The starting design is a 121-residue nanobody modelled against peroxiredoxin bcp1 from Schizosaccharomyces pombe, with all three of its binding loops (CDR1, CDR2 and CDR3) on the target. Every structure and binding effect described here is computed, not measured in a laboratory.

The target sequence is: MDAPRRSSRLAAKIANVLDSKGTIIPEAAPVMLKKPAKDESVDSTIQVGDVIPDITLPDEDGTSIRLRDITANKGLVIFAYPKASTPGCTKQGCGFRDNYPKIQASDYEVLGLSFDTSKAQKAFKDKQNFPYHLLSDPKGELIKKLGAEKPGGGKLFRSHWIFEKGTGKCIVKEIDISPLVSVDKAFAVITDSEP

The starting nanobody is: QVQLVESGGGLVQPGGSLRLSCAASGFTFSDYGMTWVRQAPGKGPEWIATITYDGDTYYADSTKGRFTISRDNAKNTLYLQMTSLKPEDTALYYCARFLGFSGGRVYFSYRGPGTQVTVSS

Residues are numbered sequentially along each chain, not by an antibody scheme. The binder's CDR1 and CDR2 meet the target around Asp176 to Ser178, while its Tyr58, Phe98 and Phe101 gather on target Phe157. CDR3 also pairs backbone to backbone with a target loop running from Val31 to Lys35. Each trial mutates the current lead, the best design so far.

Is predicted binding lower or higher after mutating glycine 33 to arginine? Far lower. In CDR1, the backbone of Gly33 hydrogen-bonds to target Asp176, and with arginine the binder has no reliable placement. Glycine has no side chain, so a likely reading is that this close approach leaves no room for a long one, even one opposite in charge to the aspartate.

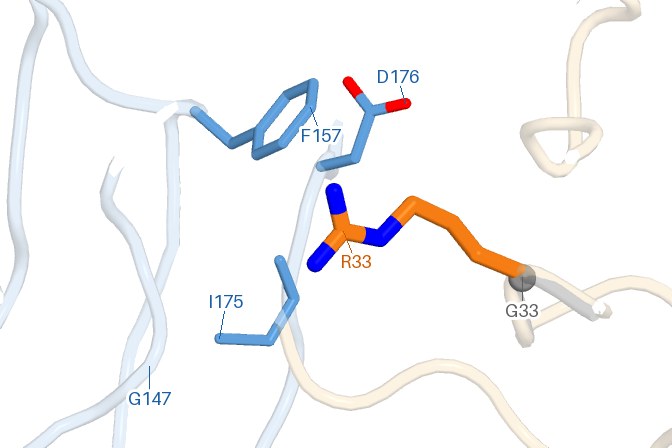
Glycine 33 to arginine is overlaid in the new pose, with the old residue gray, the new one orange, and target Gly147, Phe157, Ile175 and Asp176 blue. In every panel, a dashed line is a polar contact in that particular model; the text follows the consensus of the predictions, so the two can differ.

How does tyrosine 110 to serine compare with the current lead in predicted affinity? It falls short. This CDR3 ring rests against target Glu27, whereas the serine makes a backbone hydrogen bond to target Asp19. The binder shifts and finds other contacts, but Gly33, Phe98 and Phe101 let go of target Asp176, Phe157 and Pro151 respectively, which may explain the cost.

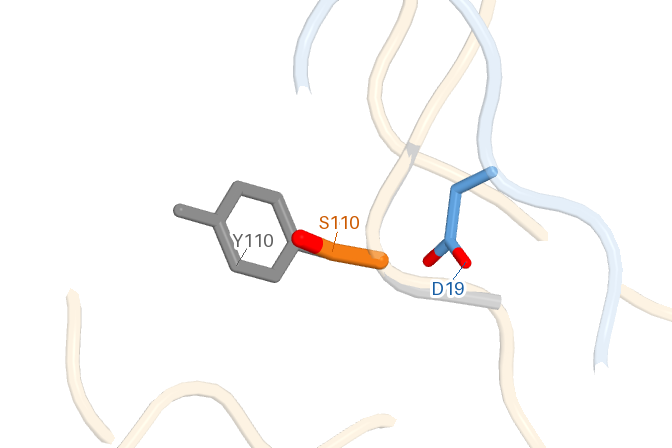
Tyrosine 110 to serine is overlaid in the new pose beside target Asp19.

Would tyrosine 53 to phenylalanine, serine 102 to tyrosine and serine 109 to glutamate together be a step backward? Yes, modelled binding worsens. In CDR2, Phe53 keeps the packing along target Asp176 to Ser178 but lacks the hydroxyl that bonded to Arg158. In CDR3, Tyr102 trades a hydrogen bond with target Asp43 for one with Lys173, and Glu109 grazes target Glu27 to Ala29, where serine had no steady partner. The lost bonds may matter, but the pose also moves, and no single mutation can be blamed.

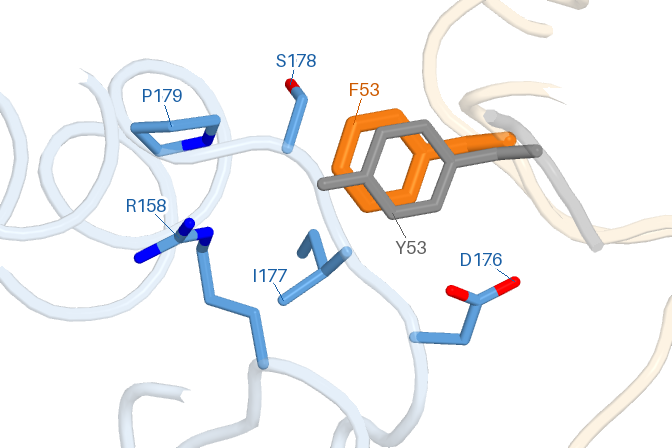
Tyrosine 53 to phenylalanine is shown with target Arg158 and Asp176 to Pro179.

Does computed binding fall or rise with leucine 99 to tryptophan? Neither; it is essentially the same. The larger CDR3 side chain keeps leucine's contact with target Pro30, reaches Ala28 and Gln47, and hydrogen-bonds to the backbone of Lys173. The contacts do not explain why this brings no gain, and the mutation is not kept.

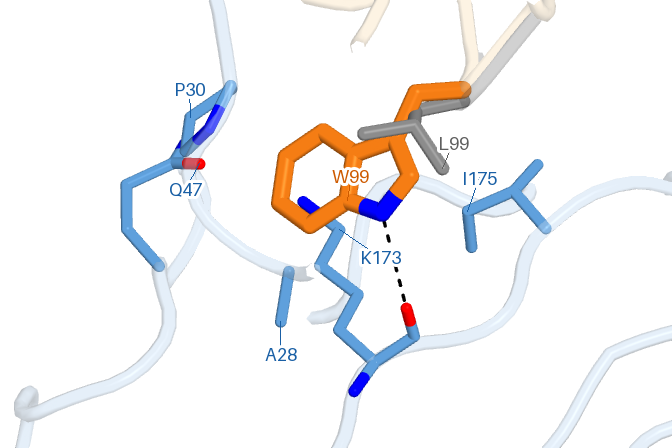
Leucine 99 to tryptophan is shown among target Ala28, Pro30, Gln47, Lys173 and Ile175.

Where does a variant with phenylalanine 98 to tyrosine, tyrosine 107 to threonine and tyrosine 110 to isoleucine stand against the current lead? Far behind in predicted affinity. Of these CDR3 rings, Phe98 lies against target Phe157 and Asp176, Tyr107 against Met32, Asp43 and Gln47, and Tyr110 against Glu27. The variant yields no trustworthy pose, so its contacts cannot tell us which mutation does the harm.

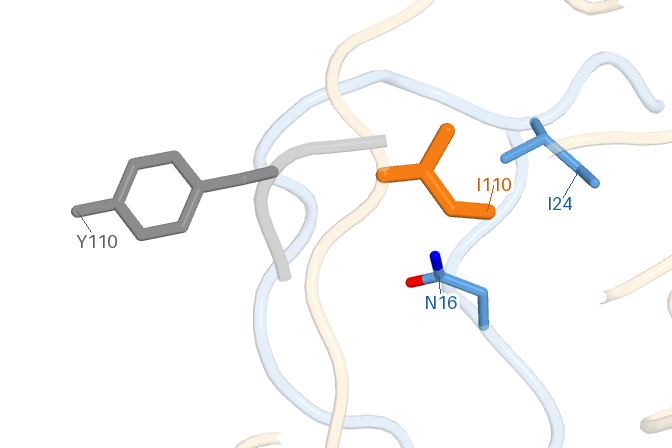
Tyrosine 110 to isoleucine is overlaid in the new pose near target Asn16 and Ile24.

Would the binder lose ground with glycine 33 to tyrosine, tyrosine 53 to leucine and glycine 103 to asparagine? Yes, predicted binding worsens greatly. Gly33 and Tyr53 both hold target Asp176, while Gly103 in CDR3 only skims the target near Asp43. No dependable arrangement emerges after the mutations. Crowding at position 33 would fit the arginine result, though the other changes may contribute.

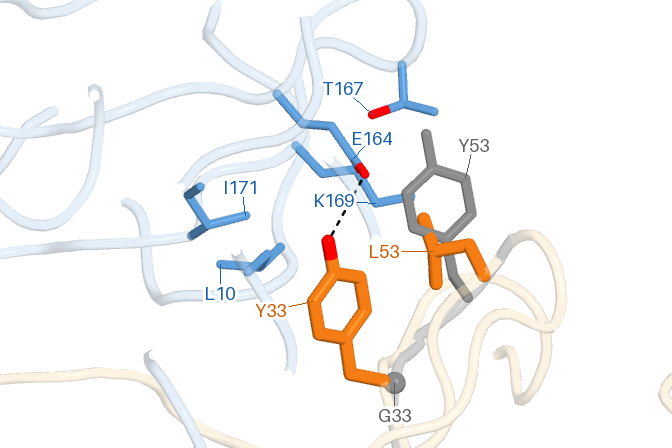
Tyrosine 53 to leucine and glycine 33 to tyrosine are overlaid in the new pose with target Leu10, Glu164, Thr167, Lys169 and Ile171.

Is modelled binding weaker or stronger after tyrosine 32 to histidine, tyrosine 53 to phenylalanine and phenylalanine 108 to valine? Much weaker. Tyr32 in CDR1 makes only light contact around target Ile177, but Tyr53 bonds to target Arg158, and Phe108 in CDR3 sits against target Val31 and Leu33. Losing that hydroxyl and some hydrophobic bulk could both hurt, although the new pose is too uncertain to check.

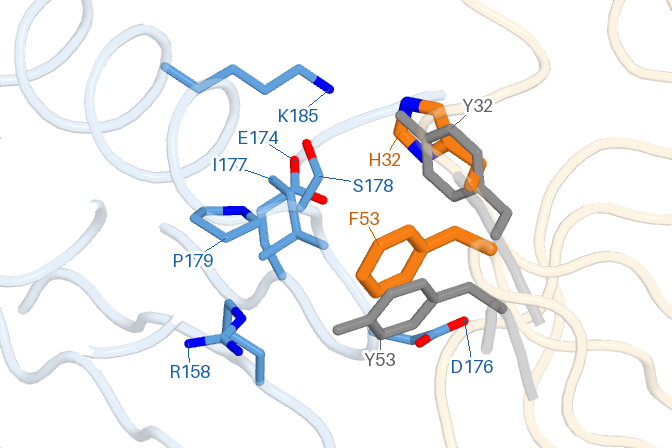
Tyrosine 53 to phenylalanine and tyrosine 32 to histidine are shown with target Arg158, Glu174, Asp176 to Pro179 and Lys185.

How do threonine 52 to histidine, tyrosine 53 to lysine and tyrosine 110 to isoleucine together compare with the current lead? They fall far short in computed affinity. Thr52 in CDR2 touches target Phe157 and Asp176, and the two tyrosines make the contacts we have already met. The variant cannot be placed with confidence. Histidine may crowd the site, and lysine may sit poorly near the positive target Arg158, but neither is tested alone.

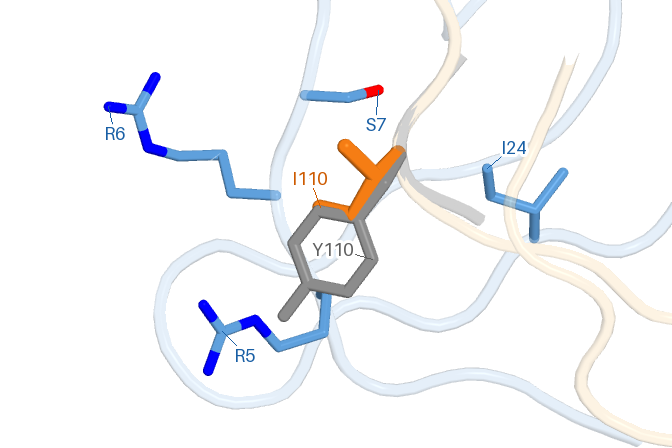
Tyrosine 110 to isoleucine is overlaid in the new pose with target Arg5, Arg6, Ser7 and Ile24.

Would tyrosine 58 to glycine be a step backward? No, the prediction is more like standing still. CDR2 loses its ring against target Pro151 and Phe157, and glycine makes no lasting contact. As the binder shifts, however, Thr28 and Tyr32 gain hydrogen bonds to target Ser20, and Arg97 moves away from the like-charged target Lys185. These effects may cancel, and the starting design remains the current lead.

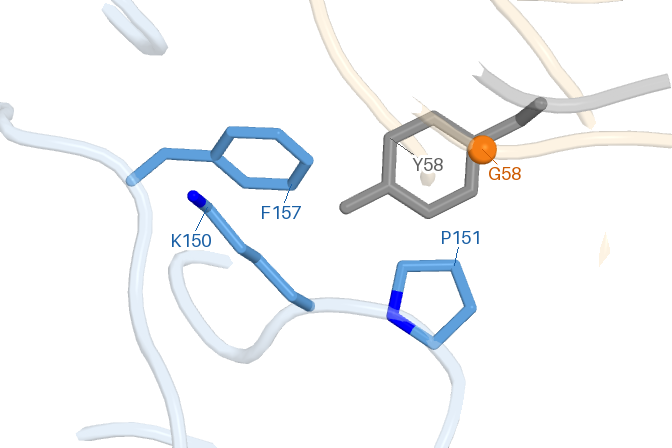
Tyrosine 58 to glycine is shown beside target Lys150, Pro151 and Phe157.

Is predicted binding lower or higher after leucine 99 to asparagine, arginine 105 to leucine and tyrosine 107 to valine? Far higher, and all three CDR3 mutations are carried forward. Where Leu99 leaned on target Pro30, Asn99 hydrogen-bonds to the backbone of target Lys173 and Ile175. A small amide is well suited to the exposed backbone groups of a strand. Leu105 keeps contact with target Met32 and exchanges Leu33 and Asp43 for Lys34 and Lys35, while Val107 gives up tyrosine's packing and its bond to Asp43, merely brushing Gln47.

In the shifted pose, Gly33 pairs with the backbone of target Asp176, Ser102 bonds to that of target Thr45, and Arg97 leaves target Lys185. The new hydrogen bonds plausibly help, but the credit belongs to the mutations as a set.

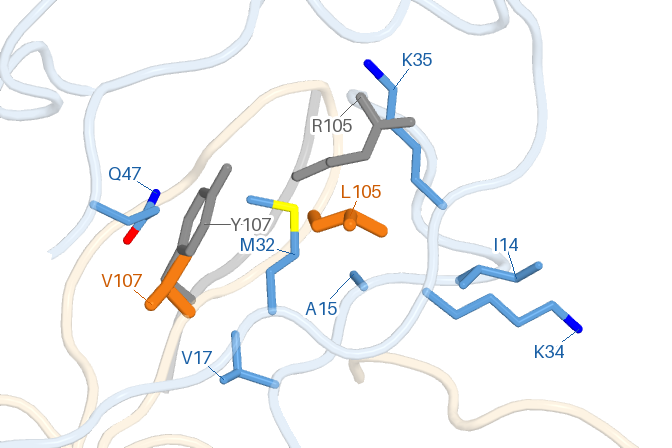
Arginine 105 to leucine and tyrosine 107 to valine are overlaid in the new pose with target residues including Met32, Lys34, Lys35 and Gln47.

How does threonine 52 to serine compare with this new current lead? It outperforms it in modelled affinity and is kept. Threonine presses against target Phe157 and Asp176, whereas serine, one methyl group smaller, only grazes Asp176. The extra room may let CDR2 settle more comfortably, since the pose adjusts and binder Asp54 no longer sits close to the negative charge of target Asp176.

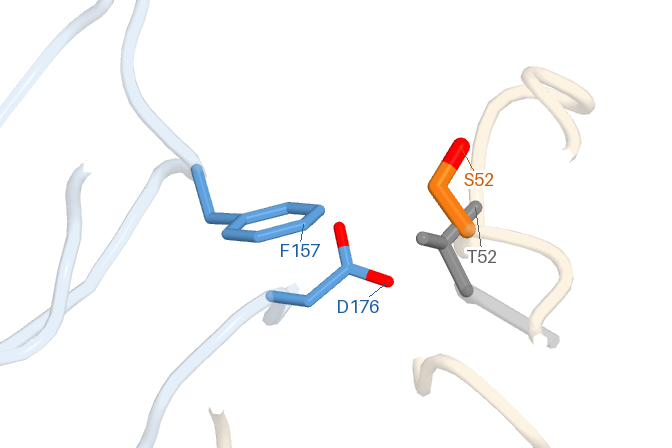
Threonine 52 to serine is shown with target Phe157 and Asp176.

Would tyrosine 58 to phenylalanine, arginine 97 to lysine and leucine 105 to glutamine set the binder back? No, they are a slight predicted step forward, and all three join the current lead. Phe58 keeps target Pro151 and Phe157 and adds Lys150. In CDR3, Lys97 forms a salt bridge with target Glu174, which arginine scarcely reached. Gln105 lies against target Lys34, where leucine in the preceding lead met Lys13 and Met32. The charge pair is a reasonable source of the small gain, though it is not isolated.

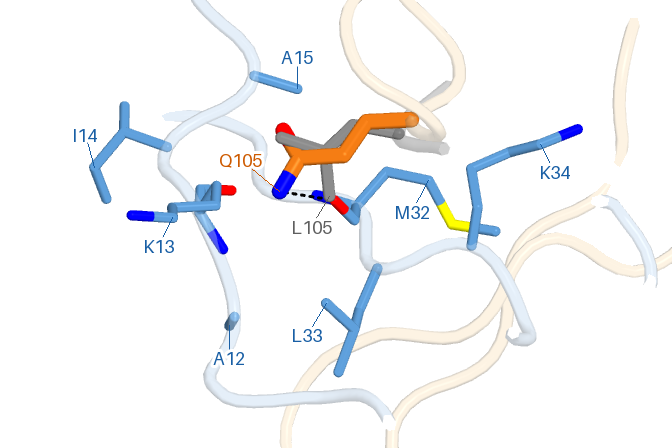
Leucine 105 to glutamine is shown with target Ala12 to Ala15 and Met32 to Lys34.

Does computed binding go down or up with valine 106 to phenylalanine? Sharply down. In the current lead, this CDR3 valine just brushes target Met32, while phenylalanine packs against target Leu33 and pairs with its backbone. That looks attractive locally, but the binder moves, gaining contacts near target Ile25 and losing the packing of Ser102 on target Thr45. The ring may force a poorer overall fit, though the contacts hardly explain so large a drop.

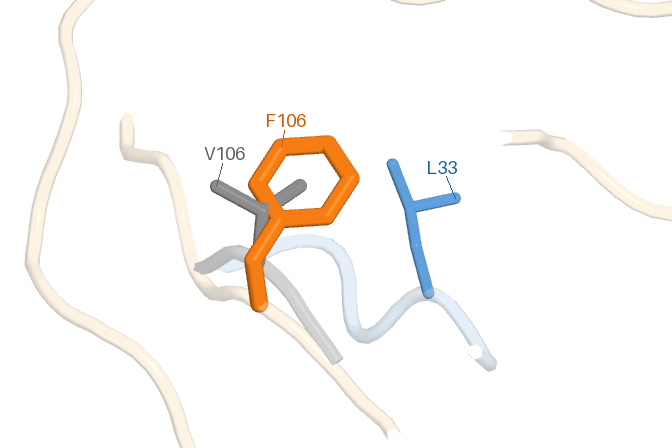
Valine 106 to phenylalanine is overlaid in the new pose beside target Leu33.

How does a variant with phenylalanine 58 to tyrosine, glutamine 105 to glycine and valine 107 to proline fare against the current lead? It falls short in predicted affinity. Tyr58 loses the packing on target Lys150, Gly105 swaps contact with target Lys34 for a backbone bond to Leu33, and Pro107 rests on target Met32 instead of skimming Gln47. Glycine loosens a backbone and proline constrains it, so an altered CDR3 shape may be involved, but the effects cannot be separated.

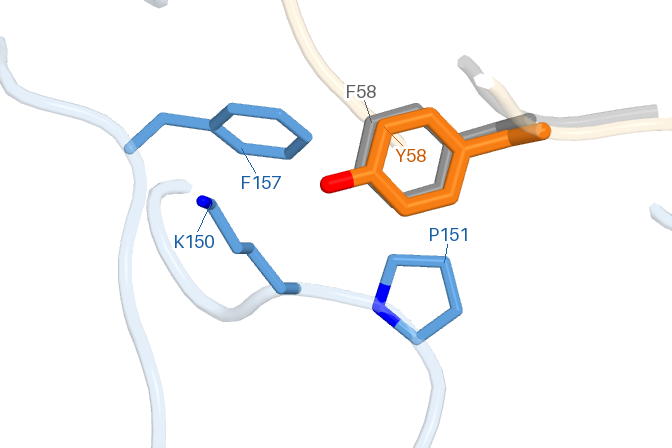
Phenylalanine 58 to tyrosine is shown with target Lys150, Pro151 and Phe157.

The best design overall carries threonine 52 to serine, tyrosine 58 to phenylalanine, arginine 97 to lysine, leucine 99 to asparagine, arginine 105 to glutamine and tyrosine 107 to valine. It is predicted to bind far better than the start, with a confidently modelled interface.

Its sequence is: QVQLVESGGGLVQPGGSLRLSCAASGFTFSDYGMTWVRQAPGKGPEWIATISYDGDTFYADSTKGRFTISRDNAKNTLYLQMTSLKPEDTALYYCAKFNGFSGGQVVFSYRGPGTQVTVSS

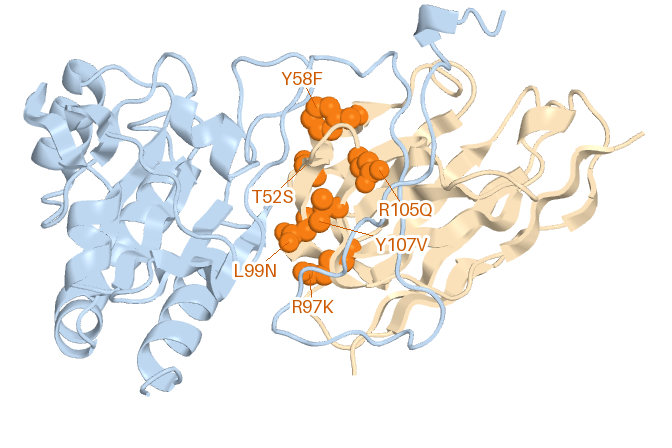
The whole final complex shows the target in pale blue and the binder in pale orange, with side chains that differ from the start as orange spheres.

What, then, does this target want from a binder? The predictions favor a close fit along target Lys173 to Ser178, rich in backbone hydrogen bonds. On the binder, that means Asp31 at target Ser178, glycine at 33, a small serine at 52, an amide at 99, and a tyrosine at 53 whose hydroxyl reaches target Arg158. Binder rings at 58, 98 and 101 cover target Phe157, although the one at 58 appears dispensable in the starting design. Around them, binder Asp56 and Lys97 pair with target Lys150 and Glu174, and Ser102 bonds to target Thr45.

The predictions disfavor bulk at binder position 33, phenylalanine at 106 and serine in place of Tyr110. Every variant replacing Tyr53 also fares worse, though always alongside other mutations. Overall they favor well-placed hydrogen bonds and keeping like charges apart over larger side chains that simply touch more of the target.